# A minibinder against a fungal 3CxxC-type domain

The surface this binder covers runs from a pair of exposed spots on the target's strands and neighbouring loop, across a helix rich in arginine and lysine, to a loop bearing leucine, proline and phenylalanine. The target is a 3CxxC-type domain-containing protein from leotiomyceta, possibly just one domain of it. Nothing here has been made or assayed: all structures and binding effects are predictions.

Target sequence: MGKKKDFRPKKAAKTSRMYPTLHENVANSVLEYIGTIRFHHEDSDEDCTRRCNTFVRGEFKCYNPKCHGSFWTSGKVAISIRRYLGHDYNAVVFGQRCKGCNQLGEFKLDEETYIDRVSYRLKKWAGVQMELPPFTVRSTPPHKTHLCEGCKRGICMKAY

Starting binder, 63 residues: MSAYDRFDDDQRRMIEEVMRENGLGMDIDDMDDEQAEDLADYIKQHPDDERAAIEKYLEYFFA

This is the structural model for those sequences.
């Protein structure tokens, strides 16, 4: 039982995923500050010159029949942001497993957070002076209880 | 240099208080070294209210 079978590449998005479809949004966000930037399509450390491991946000749902729609949100979804020689970058987002059954959850990335945090990192690496917008407590859902009524009636009844 | 060693005692105390008060579920050593350096730079840019700078940075990236 050698480890040779365990060394298969993991970039098949079973435990992690890249989002090249968000590259246009990131590139547009940084264009006026650092110029044209390209997406590095390989999940590889080769020629990587800078790295930052941090977090993004997202929602997970377990589709295991025994868990029947378990759902969680996370502000601690791991992301590894890389810069490469040649003005390239990528970012790898890592999945999370269901606490109830340990199967990978189906993930829905908070794309705005991804774009903001990847763009911030790229600008910071390029030496752009950054001022953060004023943030109060970030409310993903509205904080009024009547606005969450659909969750209480449908999703919350299934979430035990 | 670890994120813990980058800050003085008062800064570490403020960072840990903000992490706790906002329920971020992390401690200072959970920050990547590059991101800890960013926070240190951000605090230097806001010398009149280091607590507010810490709150703003941690909310933006970890909340």
């Amino acid at each position: 039982m050698g480890k040779k079978k365990d060394f298969r590449p993991k970039k098949a998005a079973k435990t992690s995923r890249m989002y090249p479809t968000l590259h246009e949004n990131v590139a547009n966000s940084v264009l006026e500050y650092i110029g044209t930037i390209r997406f590095h399509h390989e999940d590889s450390d080769e020629d990587c010159t800078r790295r930052c491991n941090t977090f993004v946000r997202g929602e997970f749902k377990c589709y295991n029949p025994k868990c029947h729609g378990s759902f969680w949100t996370s502000g601690k979804v791991a992301i590894s942001i890389r810069r490469y020689l040649g003005h390239d970058y990528n970012a790898v987002v890592f999945g999370q497993r269901c606490k109830g059954c340990n199967q990978l959850g189906e993930f829905k990335l908070d794309e705005e957070t991804y774009i903001d945090r990847v763009s911030y990192r790229l600008k910071k690496w390029a030496g752009v002076q950054m001022e953060l917008p004023p943030f109060t407590v970030r409310s993903t859902p509205p904080h009024k209880t009547h606005l969450c009524e659909g969750c209480k009636r449908g999703i919350c009844m299934k979430a035990y | 240099m670890s994120a813990y060693d980058r800050f003085d005692d008062d800064q570490r105390r403020m960072i840990e208080e903000v992490m706790r008060e906002n329920g971020l579920g992390m401690d200072i050593d959970d920050m990547d070294d590059e991101q800890a350096e960013d926070l240190a730079d951000y605090i230097k840019q806001h010398p009149d209210d280091e607590r507010a700078a810490i709150e703003k940075y941690l909310e933006y990236f970890f909340a």

Each candidate carries one or more swaps in the binder and is compared with the reference, the best design so far.

## Helix 2 and the target's strands

What does E34F do? The binder's Glu34 forms a salt bridge with the target's Arg50, packs against Cys52 and Trp125, and hydrogen-bonds to Trp125. The candidate ranks far lower, and the model cannot place it reliably. Phenylalanine can supply neither the charge nor the hydrogen bond, which probably explains the loss.

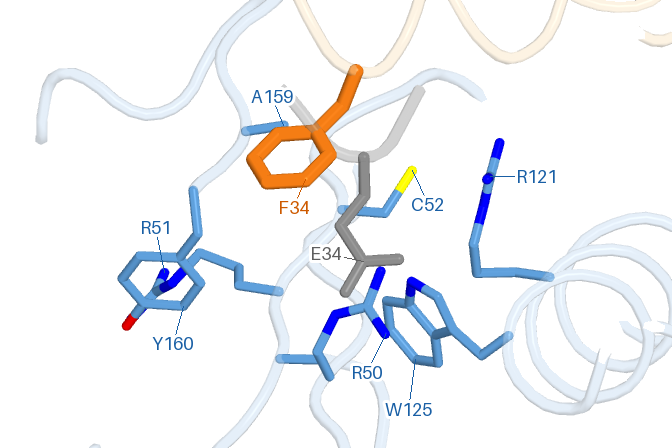
E34F near target Arg50, Cys52 and Trp125, with the old side chain gray, the new one orange and target residues blue. Here and below, any dashes link polar atoms that lie close in one sampled model; only those that persist from model to model count as bonds in the text.

How does M26N+E34Q+Q45R+F62A fare? Besides Glu34, this changes Met26, which has no lasting contact, Gln45, which grazes target Gln129 and Met130, and Phe62, which rests on target Phe55. It is predicted to bind much worse, with no dependable pose. Losing the acid and the ring could both matter, but their effects cannot be separated.

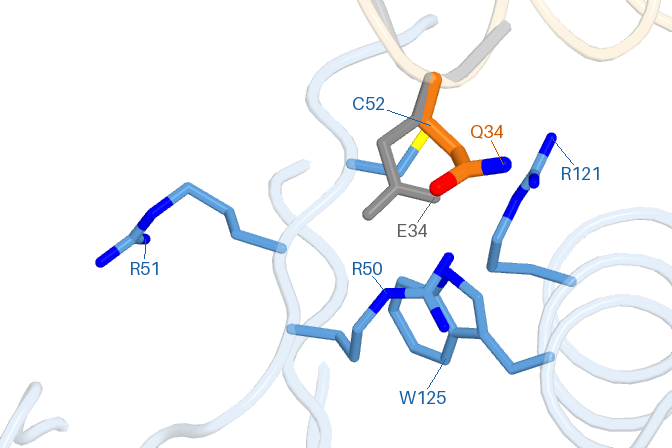
E34Q, overlaid on the earlier pose, beside target Arg50, Cys52 and Trp125.

## Helix 3 and the hydrophobic loop

What happens with Y60R? The binder's Tyr60 lies against target Leu132, Pro133 and Phe135, while its backbone hydrogen-bonds to Arg117. The candidate comes out far behind in the prediction and has no settled position. A flexible, charged chain seems a poor substitute for a ring on this nonpolar patch.

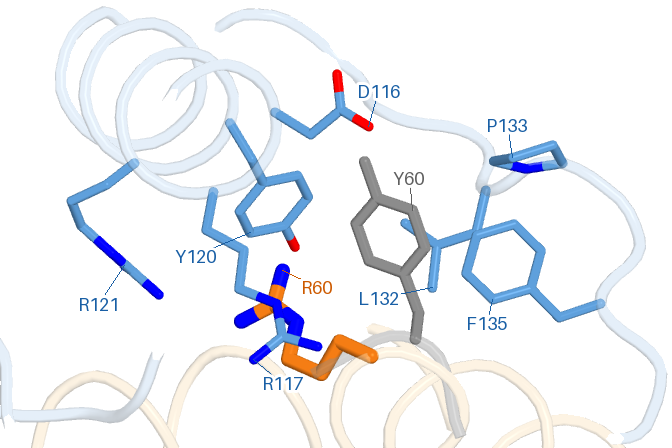
Y60R, overlaid on the earlier pose, among target Arg117, Leu132, Pro133 and Phe135.

And Y60D, which replaces the same ring with an acid? This too is expected to be a much weaker binder, and its pose is uncertain. Aspartate is probably too short and polar to cover the loop, and the target's Asp116 may repel it.

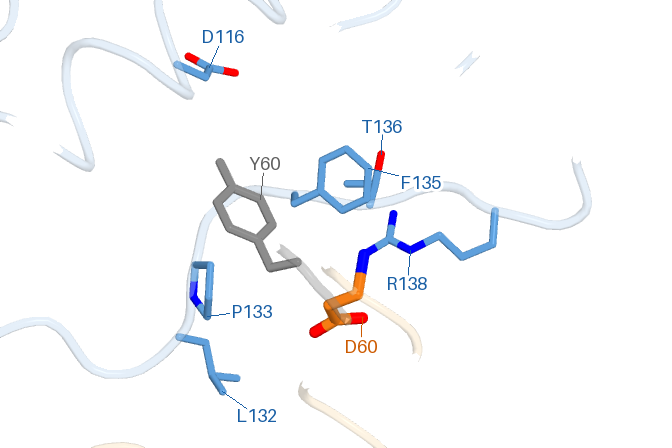
Y60D with target Asp116, Leu132, Pro133 and Phe135.

## Side chains along both helices

What comes of Q35Y+Y57F? The binder's Gln35 hydrogen-bonds to target Thr54, and its Tyr57 leans on target Leu132. The pair ranks far higher and becomes the reference. Tyr35 packs against the target's Cys52, Thr54, Tyr120 and Arg121, spanning strand and helix, while Phe57 stays on Leu132. New hydrogen bonds also join binder Asp38 to target Tyr120 and binder Tyr60 to target Asp116. The broader packing at 35 is the likeliest cause, though the swaps are not tried separately.

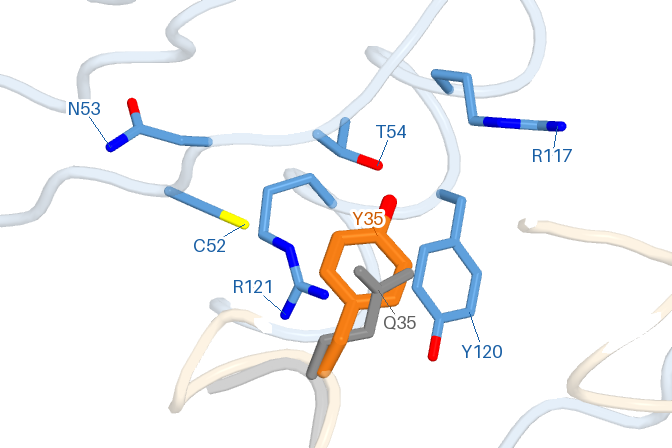
Q35Y, with the old binder overlaid on the new pose, among target Cys52, Thr54, Tyr120 and Arg121.

Where does E59A+F61I land? Glu59 touches the target's Phe135, and Phe61 nestles against its Arg117, Tyr120 and Leu132. By the model, the candidate is much less likely to bind. Ala59 still reaches Phe135, but Ile61 makes only a backbone hydrogen bond to Arg117. The binder's Asp41 and Tyr42 also lose their links to target Lys124 and Glu131. Despite some new contacts elsewhere, losing the ring's packing plausibly dominates.

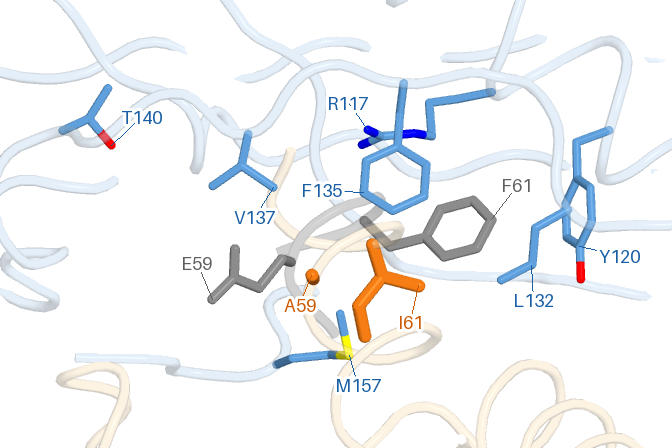
F61I and E59A with target Arg117, Tyr120, Leu132 and Phe135.

What about R20N+Y35E+Q45H+Y60I? Arg20 has no regular partner, Gln45 hydrogen-bonds to target Gln129, and the tyrosines occupy the target's Cys52–Tyr120 and Asp116–Pro133 patches. The prediction puts this candidate far behind, without a trustworthy pose. Removing both rings is a reasonable suspect, although no one swap can be blamed.

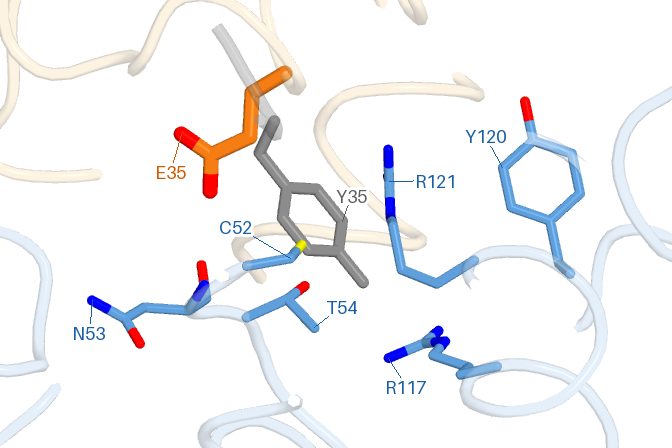
Y35E amid target Cys52, Thr54, Tyr120 and Arg121.

How does Y35Q+A63L compare? It exchanges the ring between the target's strand and helix for the original glutamine, and enlarges Ala63, whose backbone hydrogen-bonds to target Arg57. Predicted binding is much worse, and the placement is unreliable. This fits a role for the ring, though Leu63 may contribute.

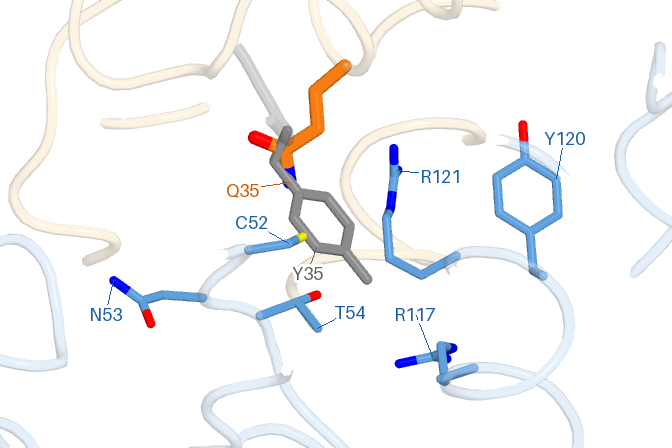
Y35Q facing target Cys52, Thr54, Tyr120 and Arg121.

What is the effect of Y35H+Y42E+Q45R+A63V? Along with Tyr35, Gln45 and Ala63, whose contacts are as above, it changes Tyr42, which hydrogen-bonds to target Glu131 and packs on Leu132. It ranks far below the reference. His35 touches the target's Cys52, Thr54 and Met157 but no longer packs on Tyr120 or Arg121, and Val63 only brushes Arg57. Arg45 pairs with target Glu131, while binder positions 42, 46 and 56 all lose their bonds to it. A smaller ring and a disrupted polar network may share the blame.

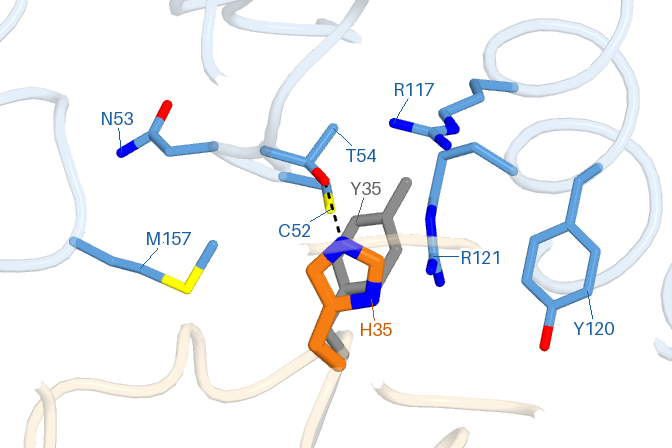
Y35H with target Cys52, Thr54, Tyr120 and Met157.

## The rim and the binder's tail

What does E59R change? The binder's Glu59 packs against target Phe135. The candidate is predicted to bind better and takes over as the reference. Arg59 touches the same residue, so the contacts do not explain the gain. Arginine may simply suit an aromatic neighbour better than a carboxylate does.

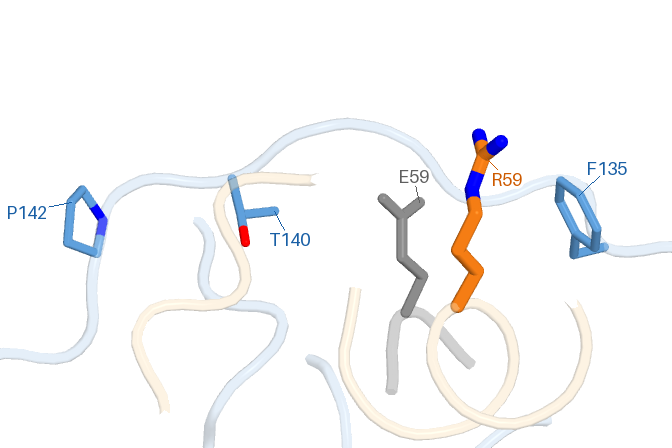
E59R beside target Phe135, Thr140 and Pro142.

How does A40L+Q45R+D48G+F62Y turn out? Ala40 and Asp48 make no sustained contact, Gln45 rests on target Gln129, and Phe62 lies on target Phe55 and Met157. This set comes out ahead in the prediction, and all four swaps are carried forward. Leu40 and Gly48 remain out of contact. Arg45 hydrogen-bonds to the backbone of target Met130, despite the like charge of nearby Lys124. Tyr62 keeps Phe55 and the backbone bond to Lys76, and binder Glu34 gains a salt bridge to target Arg121. The added polar contacts may help, but credit belongs to the set.

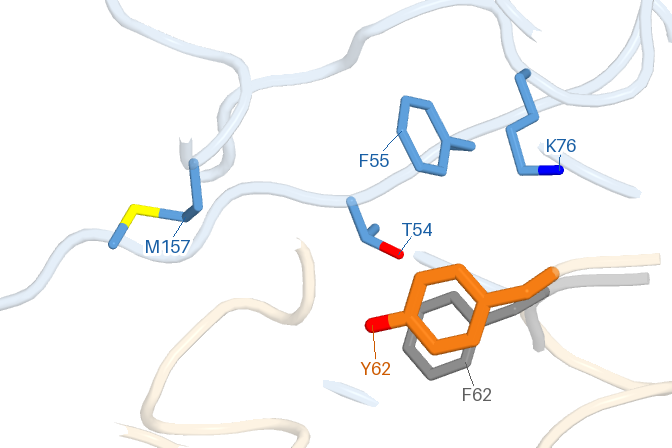
F62Y near target Phe55, Lys76 and Met157.

What does Y60R do in this background? Tyr60 now hydrogen-bonds to target Asp116 as well as packing on Leu132 and Pro133. The model rates the candidate much less likely to bind. Arg60 forms a salt bridge with Asp116, bonds to the Pro133 backbone and touches Phe135, but gives up the tyrosine's packing. The new charge pair apparently cannot replace the ring.

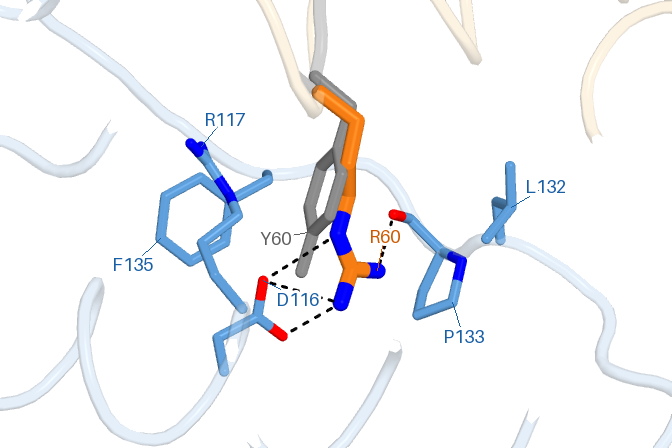
Y60R with target Asp116, Leu132, Pro133 and Phe135.

What follows from D30E? The binder's Asp30 sits in a loop and forms a salt bridge with target Lys158. The candidate ranks about level, so the reference stays. Glu30 holds no lasting contact, suggesting that this bridge contributes little.

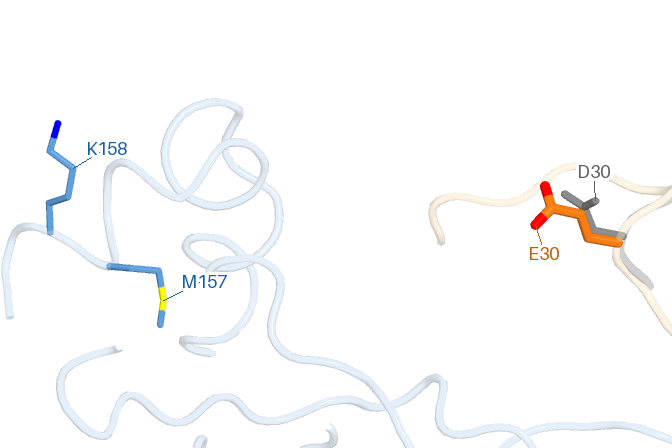
D30E next to target Met157 and Lys158.

How does D29R+Y60F do? Asp29 only skims target Met157, while Tyr60 packs on the hydrophobic loop and bonds to target Asp116. The result is expected to be a weaker binder. Arg29 finds no steady partner, and Phe60 keeps Leu132 and Pro133 but loses Asp116. The drop is milder than with other replacements at 60, suggesting that the ring does much of the work and the hydroxyl adds to it, though Arg29 may also cost something.

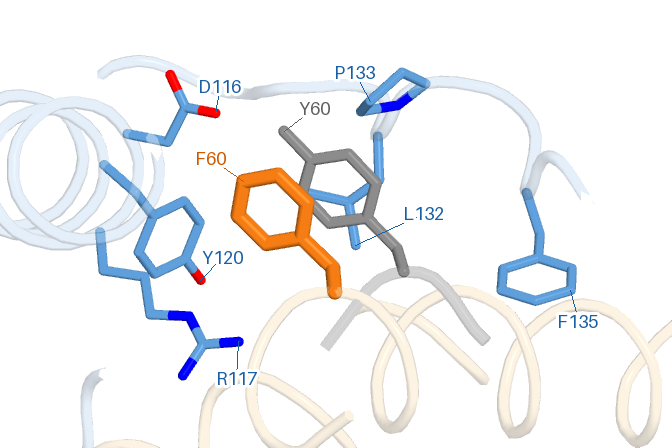
Y60F among target Asp116, Leu132 and Pro133.

What happens under H46K+Y62E? His46 hydrogen-bonds to the target's Glu131, and Tyr62 covers its Phe55. The candidate falls far behind in the prediction, with no clear pose. Glutamate would be a poor cover for Phe55, but Lys46 could also be responsible.

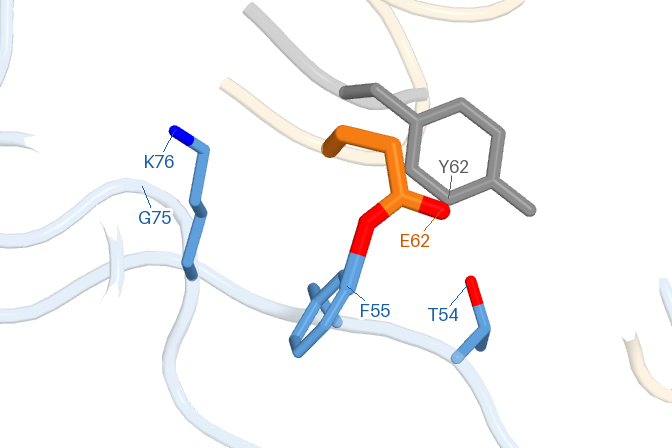
Y62E beside target Phe55 and Lys76.

## Around the target's basic helix

What does Y35N+D38E bring? Tyr35 spans strand and helix, while Asp38 hydrogen-bonds to target Tyr120, pairs with Arg121 and packs on Lys124. It is predicted to bind far worse and cannot be positioned with confidence. Asparagine probably leaves the ring's space unfilled, and the longer acid may fit its partners badly.

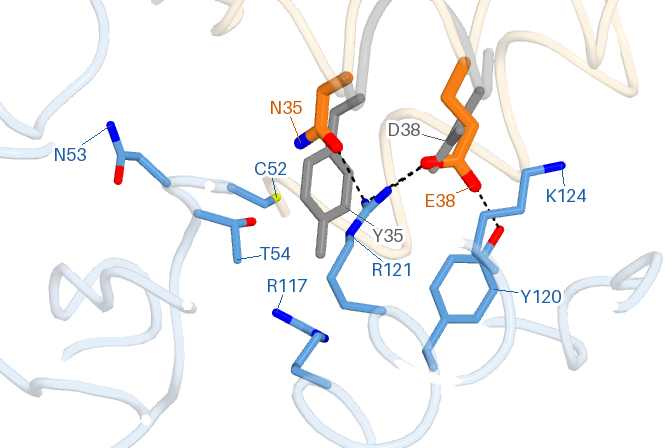
Y35N and D38E with target Thr54, Tyr120, Arg121 and Lys124.

And E34K+F57L? Glu34 pairs with the target's Arg50 and Arg121, and Phe57 touches its Leu132. The candidate ranks much lower, and its pose is unresolved. A lysine between two arginines would be expected to repel them, though the smaller Leu57 may add to the loss.

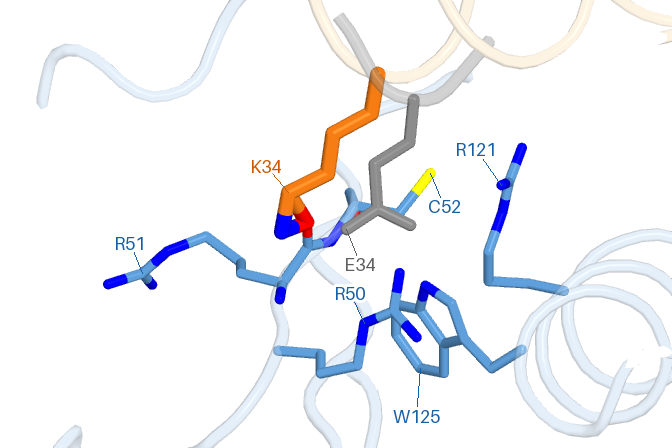
E34K among target Arg50, Arg121 and Trp125.

What is the outcome of D29W+M31L+D32F+Y62E? Asp29 and Met31 graze target Met157, Asp32 packs on target Cys52 and Asn53 and bonds to the latter's backbone, and Tyr62 lies on Phe55. A much weaker binder is expected, with no credible placement. Phe32 cannot make aspartate's hydrogen bond and Glu62 again removes a ring, but neither effect is isolated.

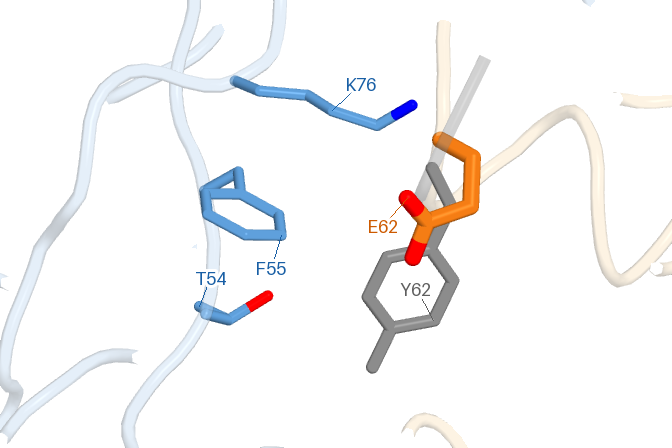
Y62E with target Thr54, Phe55 and Lys76.

How does Y35S+D41R compare? Tyr35 packs between the target's Cys52 and Tyr120, and Asp41 forms a salt bridge with its Lys124. The candidate is far less likely to bind, by the model. Ser35 hardly reaches the target, Arg41 has no stable partner, and binder Asp38 loses its hydrogen bond to Tyr120. Lost packing and a lost charge pair probably both count.

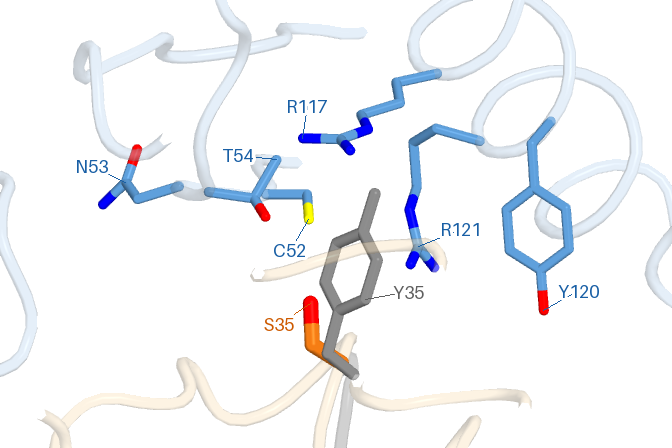
Y35S facing target Cys52, Thr54, Tyr120 and Arg121.

## What this surface asks of a binder

The best design carries Q35Y+A40L+Q45R+D48G+Y57F+E59R+F62Y. It ranks far above the start, and its predicted interface is confident.

Final binder: MSAYDRFDDDQRRMIEEVMRENGLGMDIDDMDDEYAEDLLDYIKRHPGDERAAIEKFLRYFYA

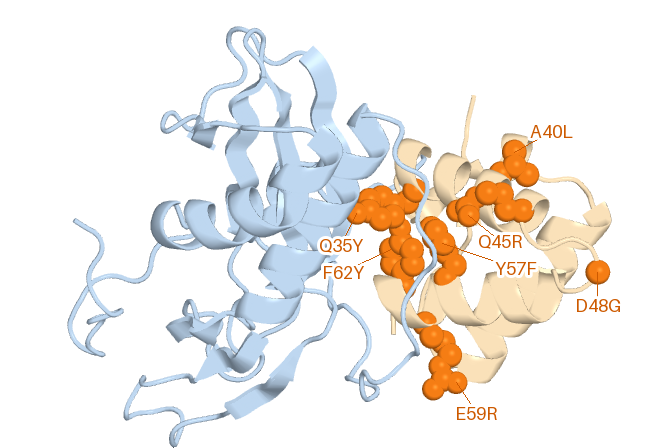
The final complex, with the target pale blue, the binder pale orange and side chains that differ from the start as orange spheres.

The predictions favor aromatic side chains at four binder positions: tyrosine at 35 between the target's strand and helix, tyrosine at 60 on Asp116, Leu132 and Pro133, phenylalanine at 61 against Arg117, Tyr120 and Leu132, and a ring at 62 on Phe55. Only position 60 is tested by single swaps, so the others are less certain.

They also favor acids at binder positions 34, 38 and 41, facing the target's Arg50, Arg121 and Lys124, with the most direct evidence at 34. Binder Tyr42 and His46 supply hydrogen bonds to target Glu131. At the rim, arginine is preferred to glutamate at 59, while position 30 accepts either acid.

The swaps to avoid, by these predictions, are those that trade the rings for small or charged side chains, or remove or reverse the acids facing the basic patch. Even a new salt bridge does not appear to make up for lost aromatic packing.